Mutating a minibinder against a JAB domain-containing protein

The target is a JAB domain-containing protein from Saprospirales.

Target sequence: MTYQIPTQVTEVKLVYYNKVNAKDRPQLKSSFDAYEVLAANWDEGTISLYEEFYILLLDRGNRVMGRYLVSQGGLTGTVVDPKMIFAAALKGRAASIILAHNHPSGNLKPSKADKNLTRNLIQAGKFLEIPVLDHLILAPDGGYYSFADEGEMY

Starting binder sequence: MLLEKLTKNGIKVTVFRNEDSGTLHLFVKADAARMHARLRPSGRLEVRMSGFNLEDDDVADRLRAILAEAAASPNPDVADIVRRVARAVLEDR

The predicted pose of the binder on its target:
């Protein structure tokens, strides 16, 4: 009796559905525009409680295709996974992305971990041809820090 | 670093200093209205506004005048600037 290995395999494919009317998408011309979109949609009940990390998915015209929550609730630097970010960007057909998170304390200064994560994501975006355009930090009482505006997108 | 914060009648005005660059950032949040002013150590002032009542253009002019005065000062009184900005926003409403 001769044994053969099973030869049937599961088929996997990647699909993308873009159902958002392009004329209704906010167009971003500055970090301030990105801040306005993020602030208008940030949960007022959580912005003071814990960190949340979002990305904005942008089309080729710098219009916001969508917002994706990457992580929430943690103090740990290991909660933000680059694989999850770029999986969402690929599924959403993003031409580029913007990173965002809040500091519940209201301190807008990026931490060393914030800077290291940003550098790593910029590099990953280069290899995937999905540029990371900016990283915004939001404060609960209004205000933001922009890595791009402050020359920290390297 | 947060230098000054004022909340009055639903208007929030905050001033931060970026300690690495020395830039002062002033933010206004009033309902849907937003403002961000950036005063660099060079004296360069940049202002962006959205959502303010445009039926009376003088609120934007008053805010820019307050910020221009601050930009011309070598040692601006941040607490006074915050109070004057909040008053200008409140009087427009």

All structures and outcomes described here are computed predictions, and none has been measured in an experiment.

1. Binder Asp20 sits in a loop, close to the like charge of target Glu152. What does lengthening it with D20E do to the starting design?

Prediction: The mutation is tolerated, with no clear gain, so the starting design remains the running best. Glu20 forms a salt bridge with target Lys115 but is still near Glu152. Lingering repulsion, or the modest value of an exposed ion pair, may explain why little changes.

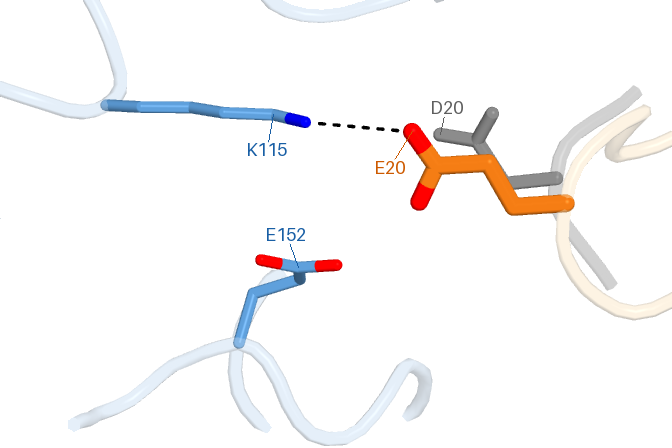
D20E beside target Lys115 and Glu152, with the old side chain in gray, the new one in orange and target residues in blue. Throughout, dashed lines are the polar contacts of just the one model drawn; the description keeps to bonds found in a majority of the models.

2. Arg48, on the binder's fifth strand, rests against target Phe32. How does the design respond when R48Q removes the charge?

Prediction: Glutamine is tolerated but is not carried forward. It keeps the contact with Phe32 and adds a hydrogen bond to target Ser30. The positive charge appears dispensable, and the new bond may only replace one made with water.

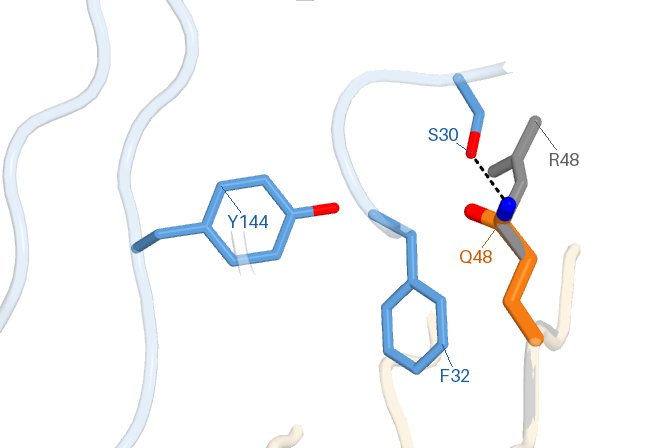
R48Q with target Ser30, Phe32 and Tyr144.

3. Arg17, on the binder's second strand, has no consistent contact with the target. What follows from reversing its charge with R17E?

Prediction: The reversal is advantageous, and R17E joins the running best. Glu17 has no consistent target partner either, so the contacts do not explain the gain. An effect on the binder's own fold or charge balance is possible.

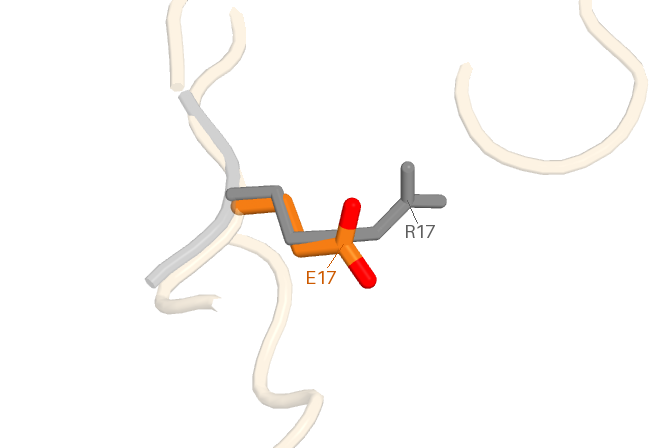
R17E, with no target residue near enough to be drawn.

4. Met49, on the binder's fifth strand, only grazes target Phe32. Does the branched side chain introduced by M49L make a difference?

Prediction: The effect is neutral, and Met49 stays. Leucine also just brushes Phe32, so this exchange of one hydrophobic residue for another probably leaves the binding surface much as it was.

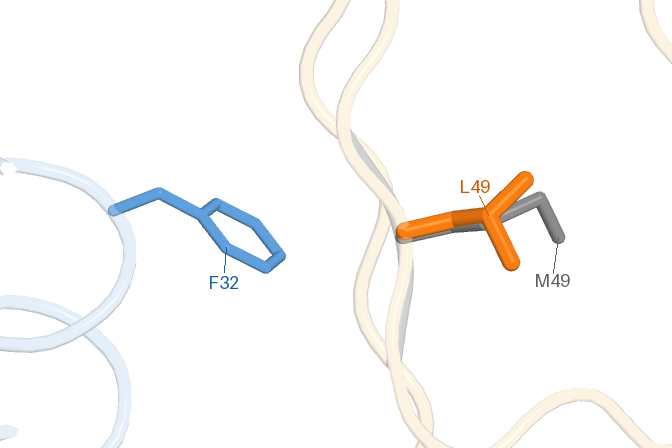
M49L near target Phe32.

5. His25, on the binder's third strand, hydrogen-bonds to target Glu150. How does the larger ring of H25Y fare?

Prediction: This mutation is damaging, and His25 is kept. Tyrosine still hydrogen-bonds to Glu150 and also lies against it. Elsewhere, binder Lys29 and Arg34 gain contacts, but binder His36 loses its hydrogen bond to target Tyr144 and binder Lys5 no longer rests on target Asp141. The bulkier ring may shift the binder enough to disturb more useful interactions.

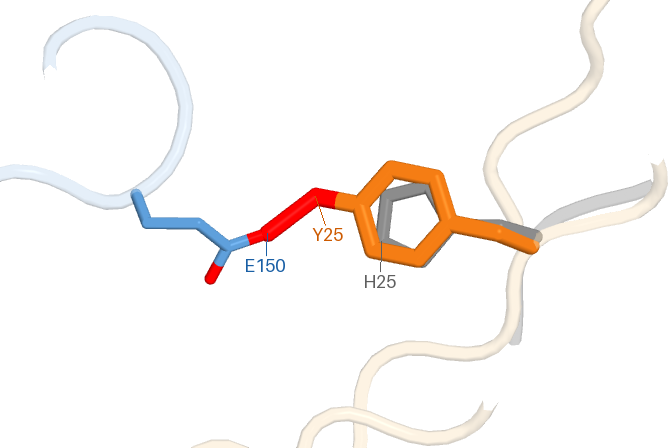
H25Y with target Glu150.

6. Phe16, on the binder's second strand, leans on Leu108 in a target loop. What happens when F16A trims it to a methyl group?

Prediction: Removing the ring is damaging, so the running best is unchanged. Ala16 makes no lasting target contact. Binder Lys29 now touches target Gly142 and binder Arg34 hydrogen-bonds to target Tyr35, but these apparently cannot make up for the lost hydrophobic cover over Leu108.

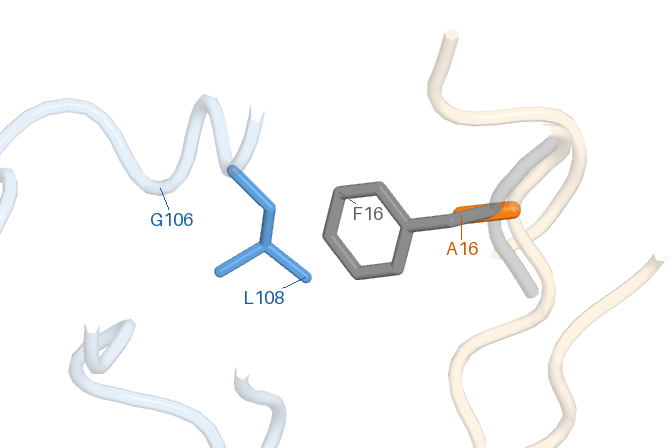
F16A with target Gly106 and Leu108.

7. Arg34, on the binder's fourth strand, lies against Phe32 and Tyr35 of a target helix. What is the effect of R34M, which offers a long but uncharged side chain?

Prediction: Methionine is tolerated, without displacing the running best. It keeps both aromatic partners and reaches target Glu36 and Ala39, while binder Lys29 loses its salt bridge to target Glu44. Gains and losses may cancel, and arginine probably serves here largely through its hydrocarbon stem.

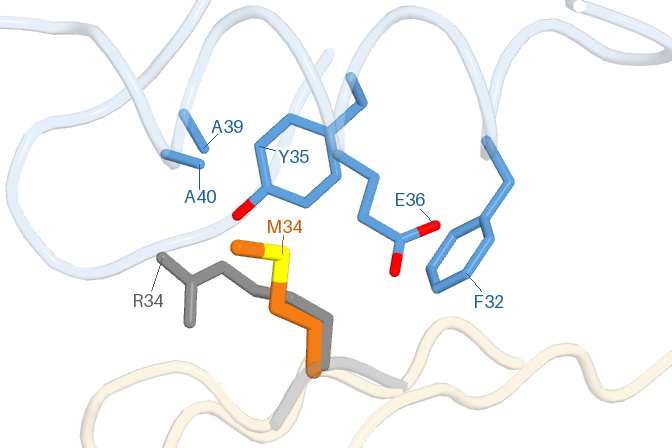
R34M with target Phe32, Tyr35, Glu36, Ala39 and Ala40.

8. His36, also on the binder's fourth strand, touches target Phe32 and Tyr144 and hydrogen-bonds to the latter. What does making it nonpolar with H36L do?

Prediction: The swap is damaging and is dropped. Leucine touches both rings but cannot form the hydrogen bond. Binder Arg38 bonds to Tyr144 instead, and binder Phe16 reaches target Lys109, without offsetting the loss. This suggests that the site suits histidine's combination of a flat ring and polar atoms.

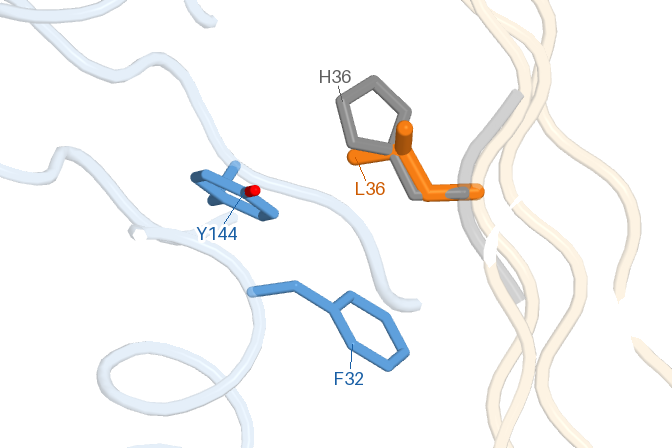
H36L with target Phe32 and Tyr144.

9. Phe27, on the binder's third strand, nestles against target Leu108, Gly143 and Tyr144. How does the design take the hydroxyl added by F27Y?

Prediction: The addition is damaging, and Phe27 remains. Tyrosine keeps the same neighbors and hydrogen-bonds to the backbone of Tyr144, but the salt bridge from binder Lys29 to target Glu44 disappears. Fitting the hydroxyl in and stripping away its water may cost more than the new bond returns.

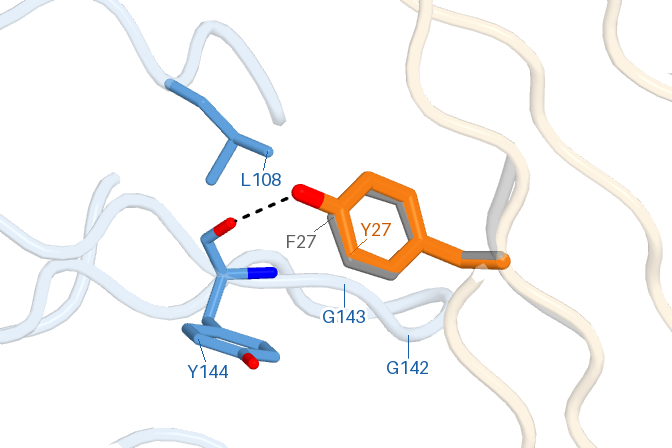
F27Y with target Leu108, Gly142, Gly143 and Tyr144.

10. Binder Phe27 therefore still meets target Leu108, Gly143 and Tyr144. What if F27L replaces its ring with a smaller aliphatic group?

Prediction: Leucine is severely damaging and is not kept. The binder can no longer be placed reliably on the target, so no new contacts can be described. A plausible reason is that a broad, flat ring fits over the target strand at Gly143, which has no side chain, in a way leucine cannot.

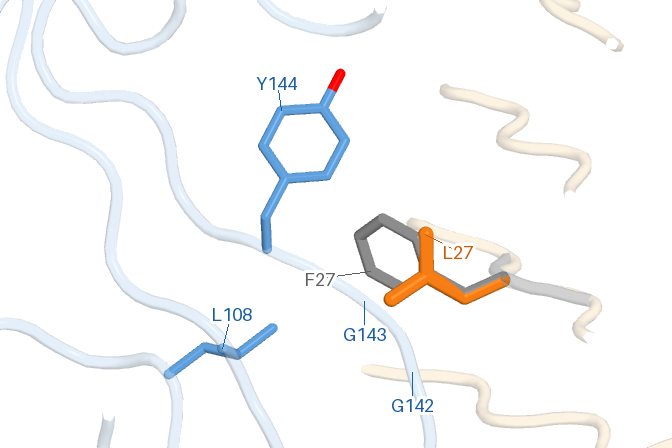
F27L overlaid on the earlier design's pose, with target Leu108, Gly142, Gly143 and Tyr144.

11. Binder Phe16 contacts target Leu108 from the second strand. What comes of enlarging its ring system with F16W?

Prediction: Tryptophan is advantageous, and the running best now carries F16W along with R17E. Trp16 retains Leu108 and extends over target Gly106 and Asn107, while binder Lys29 gains contact with target Gly142. Taken with the alanine result, this suggests that covering more of this target loop helps.

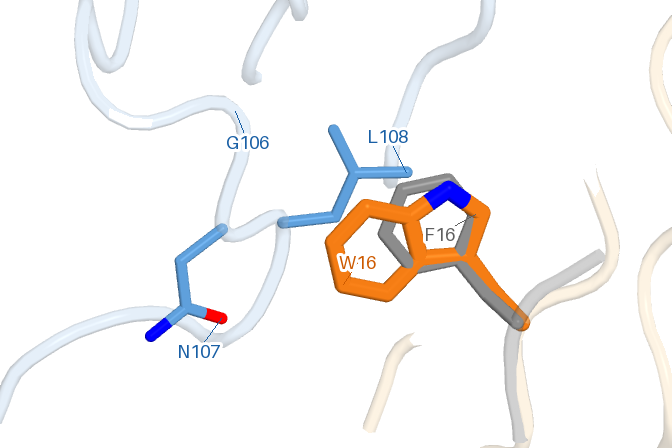
F16W with target Gly106, Asn107 and Leu108.

12. Binder Arg34 sits against target Phe32 and Tyr35. How does a charge reversal, R34E, play out here?

Prediction: It is damaging, so Arg34 stays. Glutamate keeps both partners and hydrogen-bonds to Tyr35. Binder Trp16 trades target Asn107 for Tyr145, binder Arg38 settles against target Asp149, and binder Lys29 loses a hydrogen bond to the backbone of target Pro140. Since uncharged methionine is tolerated, the likely problem is a negative charge near target Glu36.

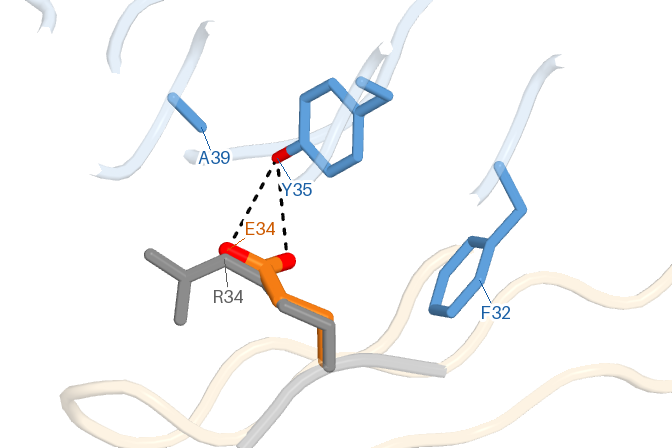
R34E with target Phe32, Tyr35 and Ala39.

13. Lys12, on the binder's second strand, lies alongside target Asp141 and forms a salt bridge with it. What does K12F change?

Prediction: The mutation is tolerated, though not adopted. Phenylalanine still touches Asp141 without the ion pair, and binder Arg38 gains close contact with target Asp149. The bridge seems dispensable, perhaps because binder Lys5 also pairs with Asp141.

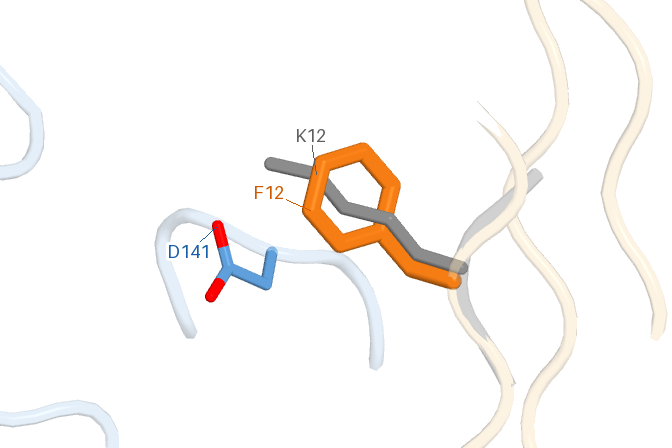
K12F with target Asp141.

14. In the running best, binder Arg48 touches target Ser30 as well as Phe32. How does the hydrophobic replacement R48M compare?

Prediction: The outcome is neutral, leaving Arg48 in place. Methionine lets go of Ser30 but stays against Phe32. As with glutamine, touching that ring may be all this position needs to do.

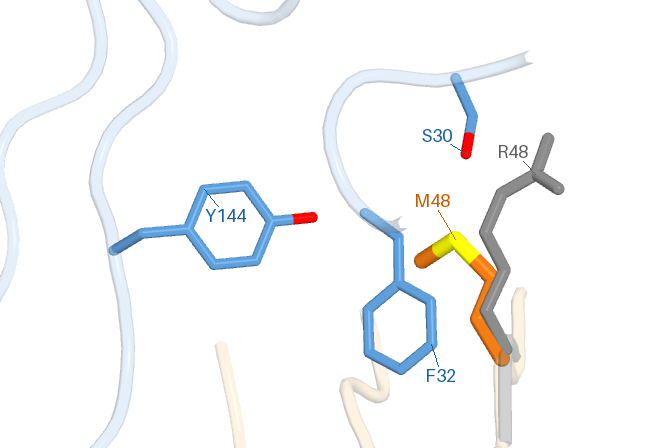
R48M with target Ser30, Phe32 and Tyr144.

15. With binder Arg48 still against target Ser30 and Phe32, what does an aromatic side chain, R48Y, do there?

Prediction: Tyrosine too is tolerated, and the running best stands. It contacts only Phe32, while binder Trp16 shifts from target Asn107 to Tyr145. Pairing ring with ring apparently offers nothing beyond what arginine, glutamine or methionine provides.

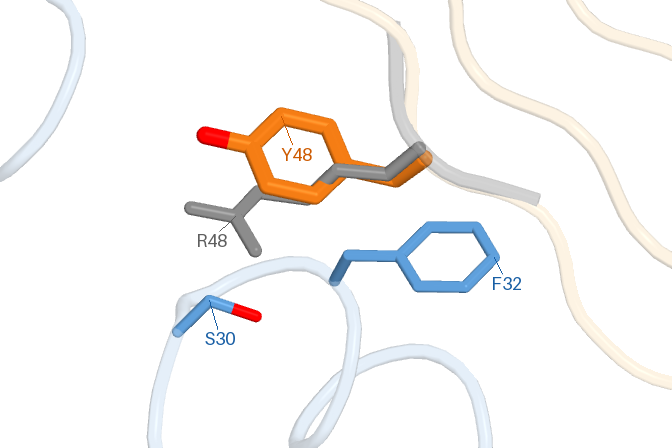
R48Y with target Ser30 and Phe32.

16. Binder Phe27 lies against target Leu108, Gly143 and Tyr144. What is the result of F27I, which brings in a branched residue common in strands?

Prediction: Isoleucine is severely damaging, and Phe27 is retained. No dependable bound arrangement emerges from which to read contacts. Together with the leucine and tyrosine trials, this suggests that hydrophobicity alone is not enough and that the site prefers a flat ring without a polar tip.

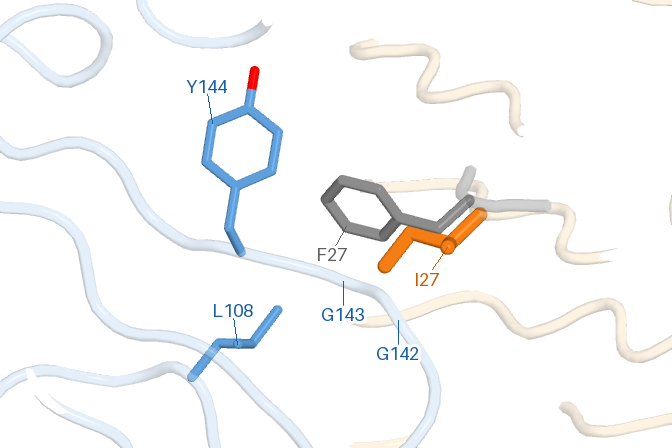
F27I overlaid on the earlier design's pose, with target Leu108, Gly142, Gly143 and Tyr144.

17. Asn18, in a binder loop, hydrogen-bonds to target Glu150. What happens when N18F exchanges its amide for a nonpolar ring?

Prediction: The exchange is advantageous, and N18F enters the running best. Phe18 gives up the hydrogen bond and settles against target Leu108, Tyr145 and Glu150. Binder Lys29 and Ser50 gain close contact with target Asp141 and Glu36, respectively. Binder Phe27 loses touch with Leu108, and binder Asp20 is no longer near target Glu152. Covering the hydrophobic patch at Leu108 and Tyr145 probably outweighs the lost bond, and reduced repulsion may contribute.

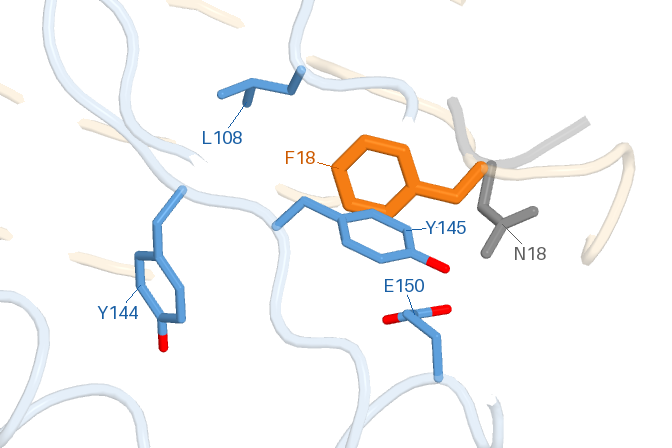
N18F with target Leu108, Tyr144, Tyr145 and Glu150.

The best design overall combines F16W, R17E and N18F. It is predicted to be far better than the starting design, and its interface is modelled with confidence.

Final binder sequence: MLLEKLTKNGIKVTVWEFEDSGTLHLFVKADAARMHARLRPSGRLEVRMSGFNLEDDDVADRLRAILAEAAASPNPDVADIVRRVARAVLEDR

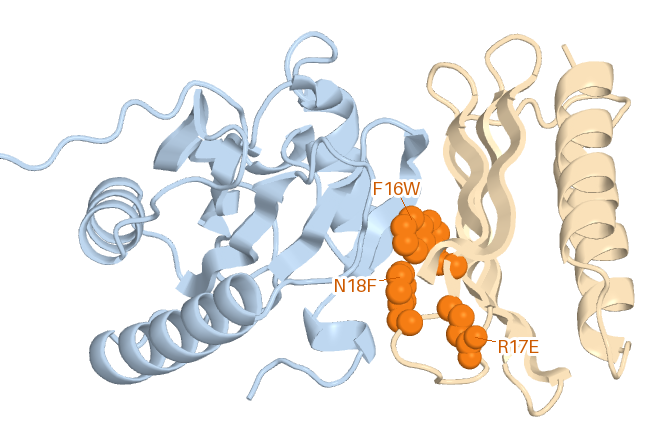
The whole final complex, with the target in pale blue, the binder in pale orange and the side chains of F16W, R17E and N18F as orange spheres.

The predictions favor a binder that lays aromatic rings over the target's Gly106 to Leu108 loop and its Gly143 to Tyr145 strand. That means tryptophan at binder position 16, phenylalanine at 18 and phenylalanine at 27, the most sensitive position tried. They also favor histidine at 36, which joins ring contact with a hydrogen bond to target Tyr144, and histidine over tyrosine at 25. Glutamate is preferred to arginine at 17, for reasons the contacts do not reveal.

Around target Phe32 there is more freedom: binder position 34 accepts arginine or methionine, and 48 accepts charged, polar, aliphatic or aromatic side chains that reach the ring. Binder Lys5, Lys12, Lys29 and Arg38 pair with acidic target residues, although only Lys12 is mutated here and its charge appears optional.

The changes to avoid, on these predictions, are an aliphatic residue or an added hydroxyl at binder position 27, a very small side chain at 16, leucine at 36 and a negative charge at 34. An extra hydrogen bond or salt bridge is not enough to improve any of these designs, whereas broader aromatic cover around target Leu108 is favored at both 16 and 18.